Researcher: The target is a DUF3168 domain-containing protein from Betaproteobacteria, possibly just one domain of it, and the binder is a 93-residue minibinder.

Target sequence: MSLFALVKASPACTALLGANPVRLFEFGTAPELQTLPYATYQELYVRPANVLEGAPSTDHVKYQIDLWSTTATEARALGKAIRRAIDSVGIVTFFQNTFDHEARLYRITLHYHQLERIEP

Starting binder: SLEIIEEVLREEGFSESDTRQVGEMILHNLENKELVPGFTDEEIILEVLGFHFVPDSDGLDTEDEQYEAISLQTGKSPEEIKDIIREIVKRLQ

Predicted structure:
């Protein structure tokens, strides 16, 4: 199940990010003047897993996920919701909170690792 | 009201840098509290302290966990942190 599908299926995530559309964008594709809170994701790398025969292959995908919010309370709520949506499927290896004092925006950064099946 | 928040933080021995940054964050979050309905002013300030002092937290789920983590980073007891928050709210009334 893709990262987007996991987030879209989570009521806690959609309560914050919206449901139609879900405000989860590939990095560089977020609309200008995006409603807060929103999230972006970026594939940092894809490492194919080898198989011995013609079985379907899987990829190890590493994501950076960035969560953007106006308040600390909202940012932490979103971070918890995202973690709960993805923790049963993959592994979070990095989590960092940042507040940009000039922009007055909260940012949470996660690194997330998932195995994704490549269908023929 | 920023001056009020900063005065409490300075009285409690926070560095000048922490006093300015945390004071600004507290004021900002209280001014935007309509975005987080159901949170008290005390809860909002606690979240700010956690966000500032525990930036590598991967989700502190309970208030007790937040107080303990902030306590470790600031050297203040959880009870001292609760008292600081209450004093800020009291003076802003």
């Amino acid at each position: 199940m893709s990262l987007f599908a996991l987030v879209k299926a989570s009521p806690a995530c959609t309560a914050l990010l919206g449901a139609n559309p879900v405000r989860l964008f590939e990095f560089g594709t977020a609309p200008e003047l995006q409603t807060l809170p929103y999230a972006t994701y970026q594939e940092l790398y894809v490492r194919p897993a080898n198989v011995l025969e013609g079985a379907p292959s899987t990829d190890h995908v590493k994501y950076q996920i960035d969560l953007w919010s106006t308040t600390a309370t909202e940012a932490r709520a979103l971070g918890k919701a995202i973690r709960r949506a993805i923790d049963s499927v993959g592994i979070v290896t990095f989590f960092q909170n940042t507040f940009d004092h000039e922009a007055r925006l909260y940012r949470i950064t996660l690194h997330y690792h998932q195995l994704e099946r490549i269908e023929p | 009201s920023l001056e009020i928040i900063e005065e409490v933080l300075r009285e409690e021995g926070f560095s000048e840098s922490d006093t300015r940054q945390v004071g600004e964050m507290i004021l900002h979050n209280l001014e935007n509290k309509e975005l987080v309905p159901g949170f008290t002013d005390e809860e909002i300030i606690l979240e700010v302290l956690g966000f500032h002092f525990v930036p590598d937290s991967d989700g502190l789920d309970t208030e007790d966990e937040q107080y303990e983590a902030i306590s470790l980073q600031t050297g203040k007891s959880p009870e001292e942190i609760k008292d600081i928050i209450r004093e800020i709210v009291k003076r802003l009334q």

What is the site like?

Modeller: It spans a helical stretch of the target from A72 to D87, strand residues including F95, F99 and Y106, and loop residues T70, T71 and H101. Every structure and binding outcome here is computed, not measured. Each trial replaces binder residues in the reference, meaning the best design so far.

Researcher: Does F39R+G50L outperform the starting design?

Modeller: Yes, by a wide predicted margin. The start has no reliable binding pose, whereas now L50, in the binder's third helix, rests against target R76, and loop residue R39 grazes target T73. Leucine offers packing surface and favors a helix more than glycine does, but this trial cannot divide the credit. The variant becomes the reference.

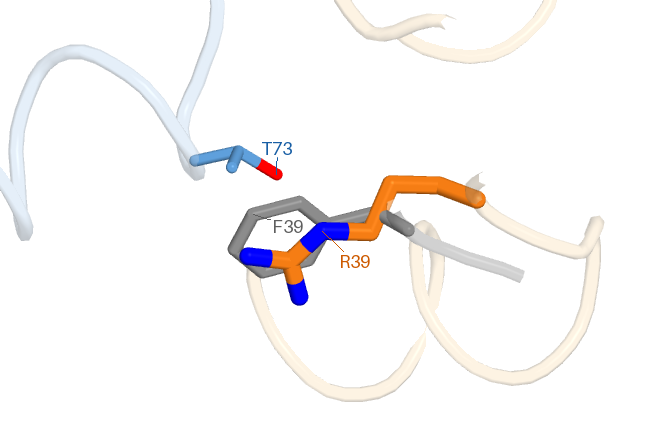
F39R beside target T73, with the old side chain gray, the new one orange and target residues blue. The close-ups each come from a single predicted structure, whose polar contacts are dashed; the text counts only contacts that most of the models share.

Researcher: What happens to affinity with N29R+E47K?

Modeller: Predicted affinity falls sharply, and no convincing pose remains. N29, in the second helix, hydrogen-bonds to target Y106 and the A72 backbone, while E47, in the third, forms a salt bridge with target R76. Arginine may be too long for the first role, and lysine would bring like charges together in the second. Either could be responsible.

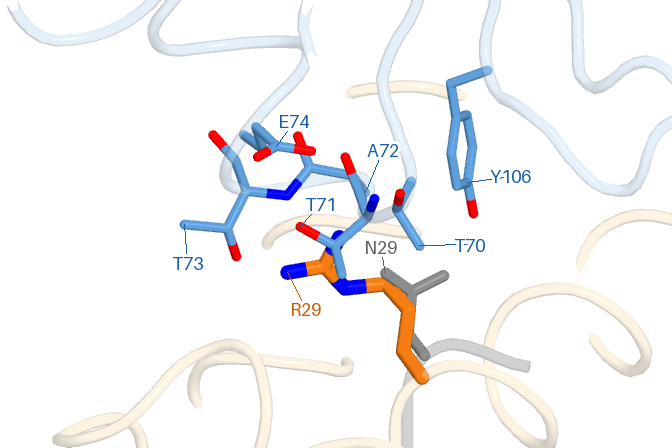
N29R laid onto the reference pose, with target T70 to E74 and Y106.

Researcher: Tell me if L49F compromises binding.

Modeller: It doesn't; predicted binding strengthens, and F49 joins the reference. Neither side chain at this third-helix position touches the target consistently, and binder S57 loses a backbone hydrogen bond to target R76, so the contacts don't explain the gain.

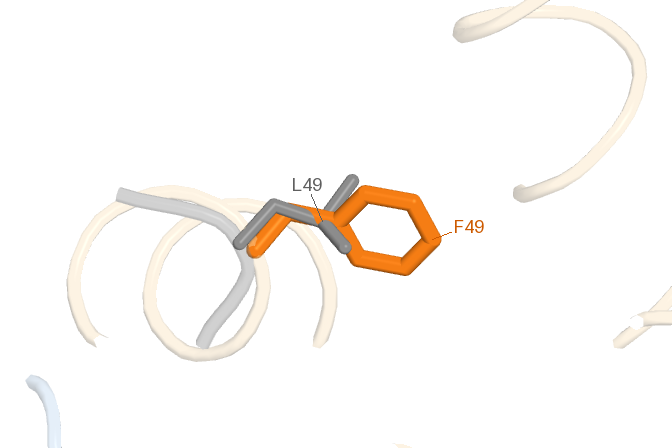
L49F, with no target residue near enough to draw.

Researcher: N29D: good idea or bad idea for binding?

Modeller: Good idea: predicted affinity rises, and D29 is carried forward. Like asparagine, aspartate packs against target T71 and Y106 and hydrogen-bonds to Y106 and the A72 backbone. The difference is probably charge. A72 lies near the start of a helix, where exposed backbone NH groups often favor a negative partner.

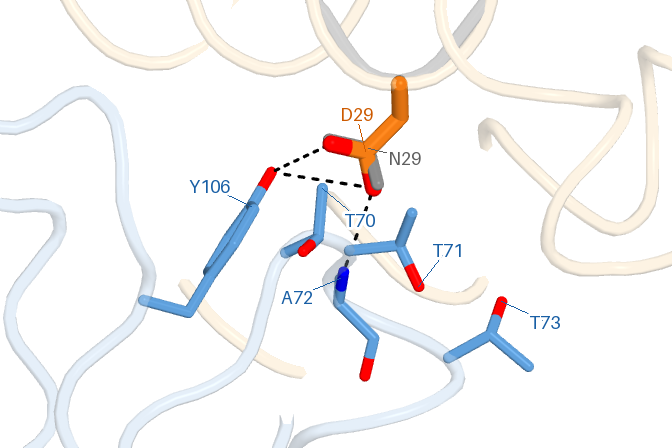
N29D with target T70 to T73 and Y106.

Researcher: Does V48T+F51Y outperform the reference?

Modeller: No, they are predicted to perform alike, so the reference stays. Both positions are in the third helix, where 48 only brushes target A72 and Y106 either way. F51 nestles among target A75, N97, T98, Y106 and I108, its backbone hydrogen-bonding to N97. Tyrosine keeps all that and adds hydrogen bonds to the T98 and R107 backbones, which may merely repay the cost of taking its hydroxyl out of water.

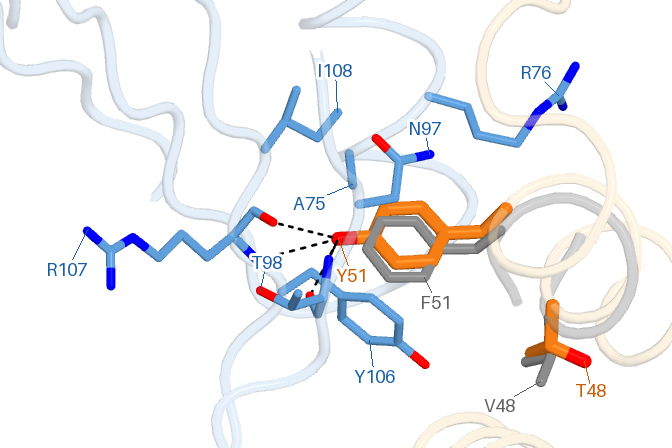
V48T+F51Y with target A75, R76, N97, T98 and Y106 to I108.

Researcher: How does affinity respond to D56N?

Modeller: It holds steady in the prediction. This binder loop residue loses its salt bridge to target R83 but still leans on F95, so the bridge seems dispensable. D56 stays.

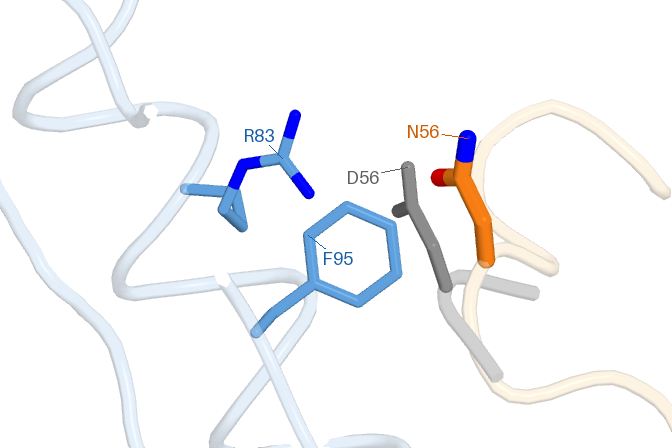
D56N with target R83 and F95.

Researcher: Tell me if N32D harms binding.

Modeller: No, predicted binding is intact, though no better. N32, in the second helix, packs against target T70, while aspartate only skims it, and binder H28 loses its hydrogen bond to the T70 backbone. The swap that helps at 29 earns nothing here and isn't kept.

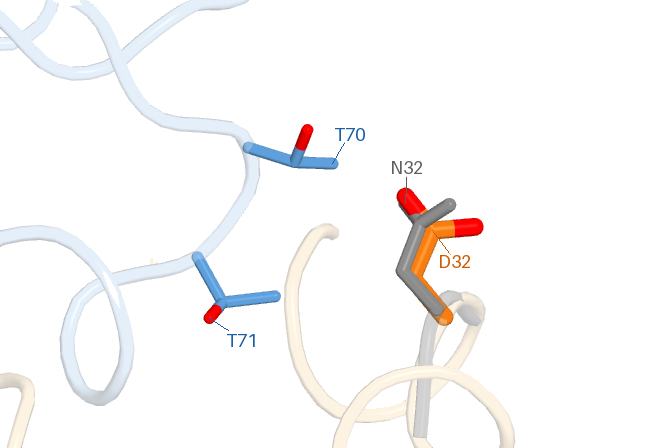
N32D with target T70 and T71.

Researcher: Is D29H a good idea or a bad one?

Modeller: Bad idea; predicted binding drops steeply. Histidine still hydrogen-bonds to target Y106 and the A72 backbone, but its neighbors shift: binder H28 trades target T70 for Y106, L35 leaves T70, and E47 leaves A72. Added bulk and lost charge may outweigh the preserved bonds.

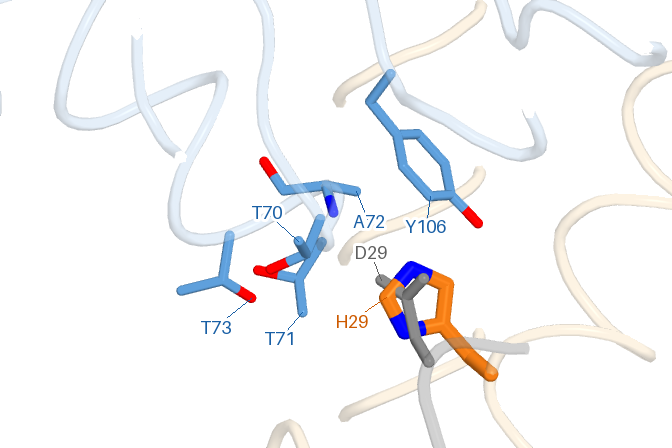
D29H with target T70 to T73 and Y106.

Researcher: Does D29L beat the reference?

Modeller: No, it is predicted to do far worse, with no dependable pose. Leucine is roughly aspartate's shape, but its side chain cannot hydrogen-bond to target A72 or Y106, which suggests that this spot needs polarity as well as fit.

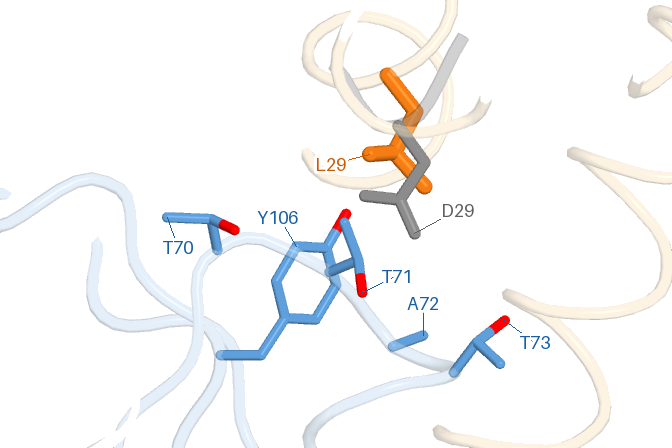
D29L with target T70 to T73 and Y106.

Researcher: What happens to affinity with D29N+L50G?

Modeller: Predicted affinity falls a long way. N29 keeps the hydrogen bonds but lacks the charge, and G50 hardly reaches target R76, where leucine packs. The drop exceeds the earlier gain from N29D, hinting that L50 matters too, though it is never changed alone.

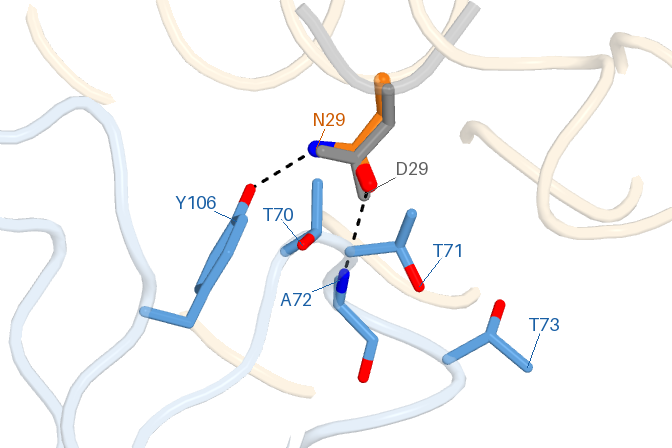
D29N with target T70 to T73 and Y106.

Researcher: Tell me if L50F+F51Y compromises binding.

Modeller: No, modelled binding is about level, and the reference stands. F50 lies against target R76 as leucine does, and Y51 again reaches the target's T98 and R107 backbones, while binder D56 loses its bridge to R83. Position 50 appears to accept either hydrophobic side chain.

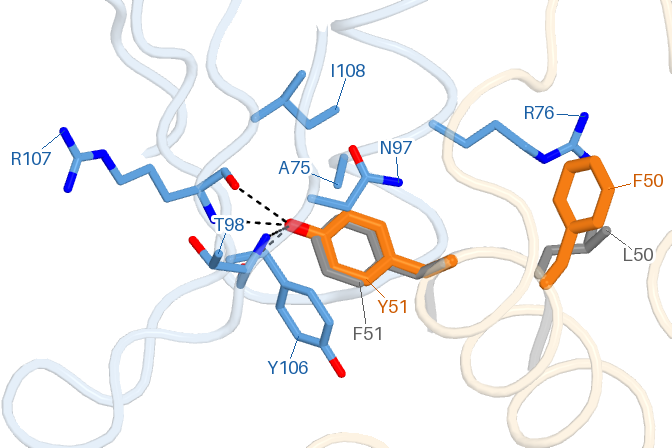
L50F+F51Y with target A75, R76, N97, T98 and Y106 to I108.

Researcher: E47W: good or bad for binding?

Modeller: Bad; predicted binding drops, though less than with D29H or D29L. Tryptophan packs against target T73 and R76, but gives up glutamate's salt bridge to R76 and its contact with A72. An aromatic ring is apparently a poor substitute for the charge pair.

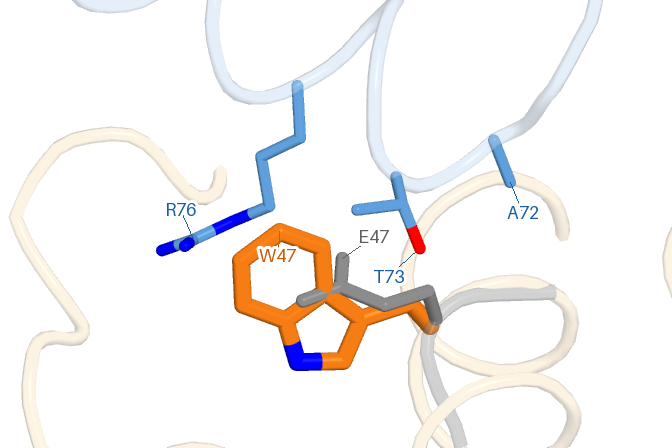
E47W with target A72, T73 and R76.

Researcher: Does R39N+Q66E outperform the reference?

Modeller: No, the predictions are similar, so neither is kept. N39 hydrogen-bonds to target T73, which arginine only grazes, and E66, in the fourth helix, turns a glancing contact with target R76 into a salt bridge. Meanwhile binder D58 and D61 lose contact with target K80, and L60 its bond to R76, so gains and losses may cancel.

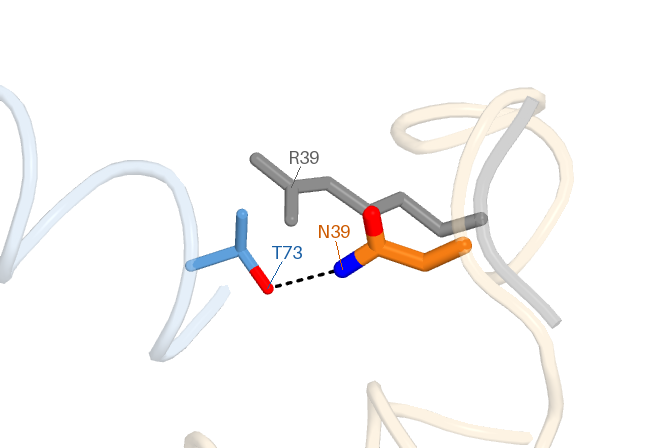
R39N with target T73.

Researcher: What does M25V+D29V do to affinity?

Modeller: Predicted affinity plunges, and no credible pose is left. M25, in the second helix, lies against target F99 and Y106, which the shorter valine may not reach. V29 cannot make aspartate's side-chain hydrogen bonds. Since D29L alone is so damaging, this says little about M25 itself.

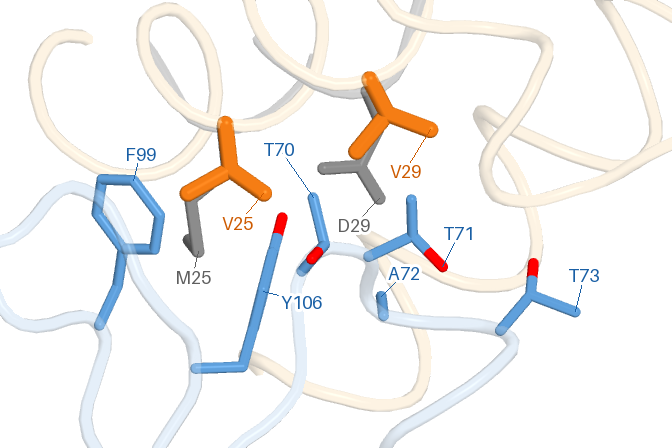
M25V+D29V laid onto the reference pose, with target T70 to T73, F99 and Y106.

Researcher: Tell me if E24R weakens binding.

Modeller: No, predicted binding is intact. E24, in the second helix, packs against target F99 and H101 and hydrogen-bonds to H101, whereas arginine merely brushes H101. Those contacts seem to count for little, but with nothing gained, E24 stays.

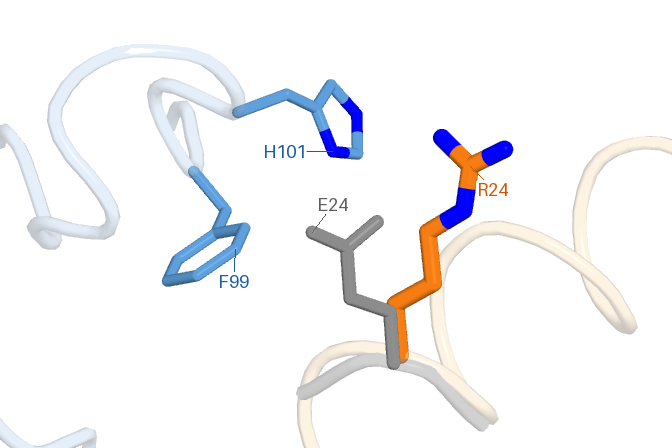
E24R with target F99 and H101.

Researcher: D58Q: good idea or bad?

Modeller: Neither, really; predicted binding holds steady. D58, in a binder loop, rests on target K80 and R83 but sits near the like-charged D87. Glutamine packs against G79 and K80, perhaps shedding attraction along with repulsion. The reference is unchanged.

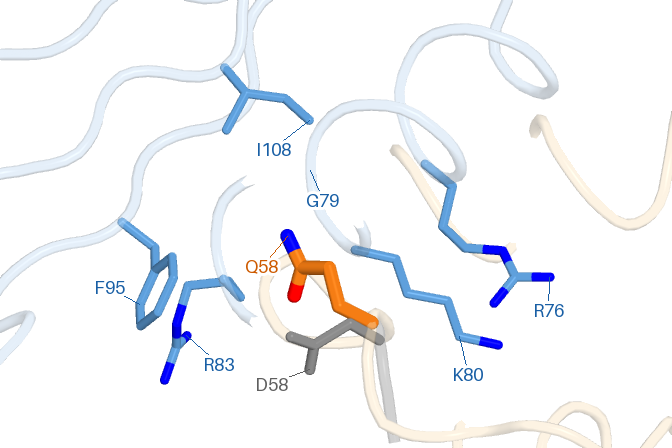
D58Q with target R76, G79, K80, R83, F95 and I108.

Researcher: Does V36T outperform the reference?

Modeller: No, they are predicted to perform alike. Loop residue V36 packs against target T73. The similarly shaped threonine keeps that contact and adds T71, and the binder's M25 backbone gains a hydrogen bond to target Y106, without evident benefit. V36 stays.

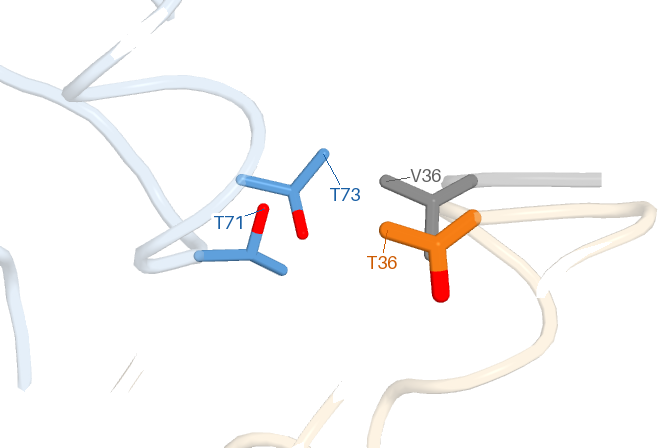
V36T with target T71 and T73.

Researcher: Which design is best overall, and what does this target want?

Modeller: The best carries N29D+F39R+L49F+G50L. It is predicted to bind far better than the start, with a confidently modelled interface.

Final binder: SLEIIEEVLREEGFSESDTRQVGEMILHDLENKELVPGRTDEEIILEVFLFHFVPDSDGLDTEDEQYEAISLQTGKSPEEIKDIIREIVKRLQ

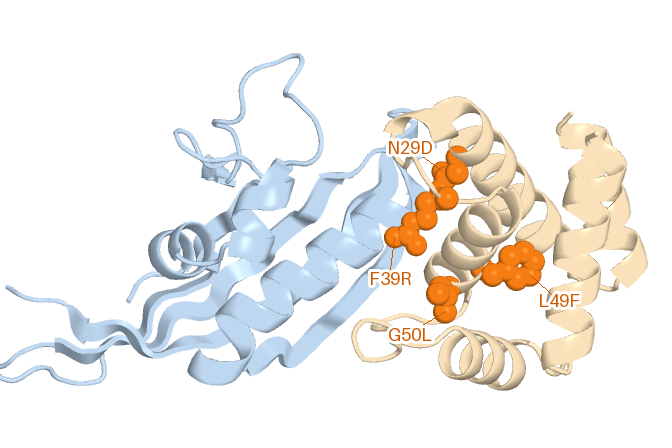
The final complex, with the target pale blue, the binder pale orange and side chains that differ from the start as orange spheres.

Modeller: The predictions favor an interface carried by the binder's second and third helices. At 29 they favor a small, negative hydrogen-bond acceptor facing target A72 and Y106, with aspartate ahead of asparagine. Against target R76 they favor glutamate at 47 and, less certainly, leucine or phenylalanine at 50. An aromatic ring at 51 fills the patch by target N97, Y106 and I108, and phenylalanine at 49 helps for reasons the contacts don't reveal.

Binder M25 on target F99 and Y106, and H28 and E31 on target R104, also contribute contacts, but none is tested alone. Binder positions 24, 32, 36, 56 and 58 tolerate the replacements tried, and extra hydrogen bonds or salt bridges are no guarantee of improvement. The predictions argue against bulky or hydrophobic residues at 29, against giving up the negative charge at 47 and, probably, against glycine at 50.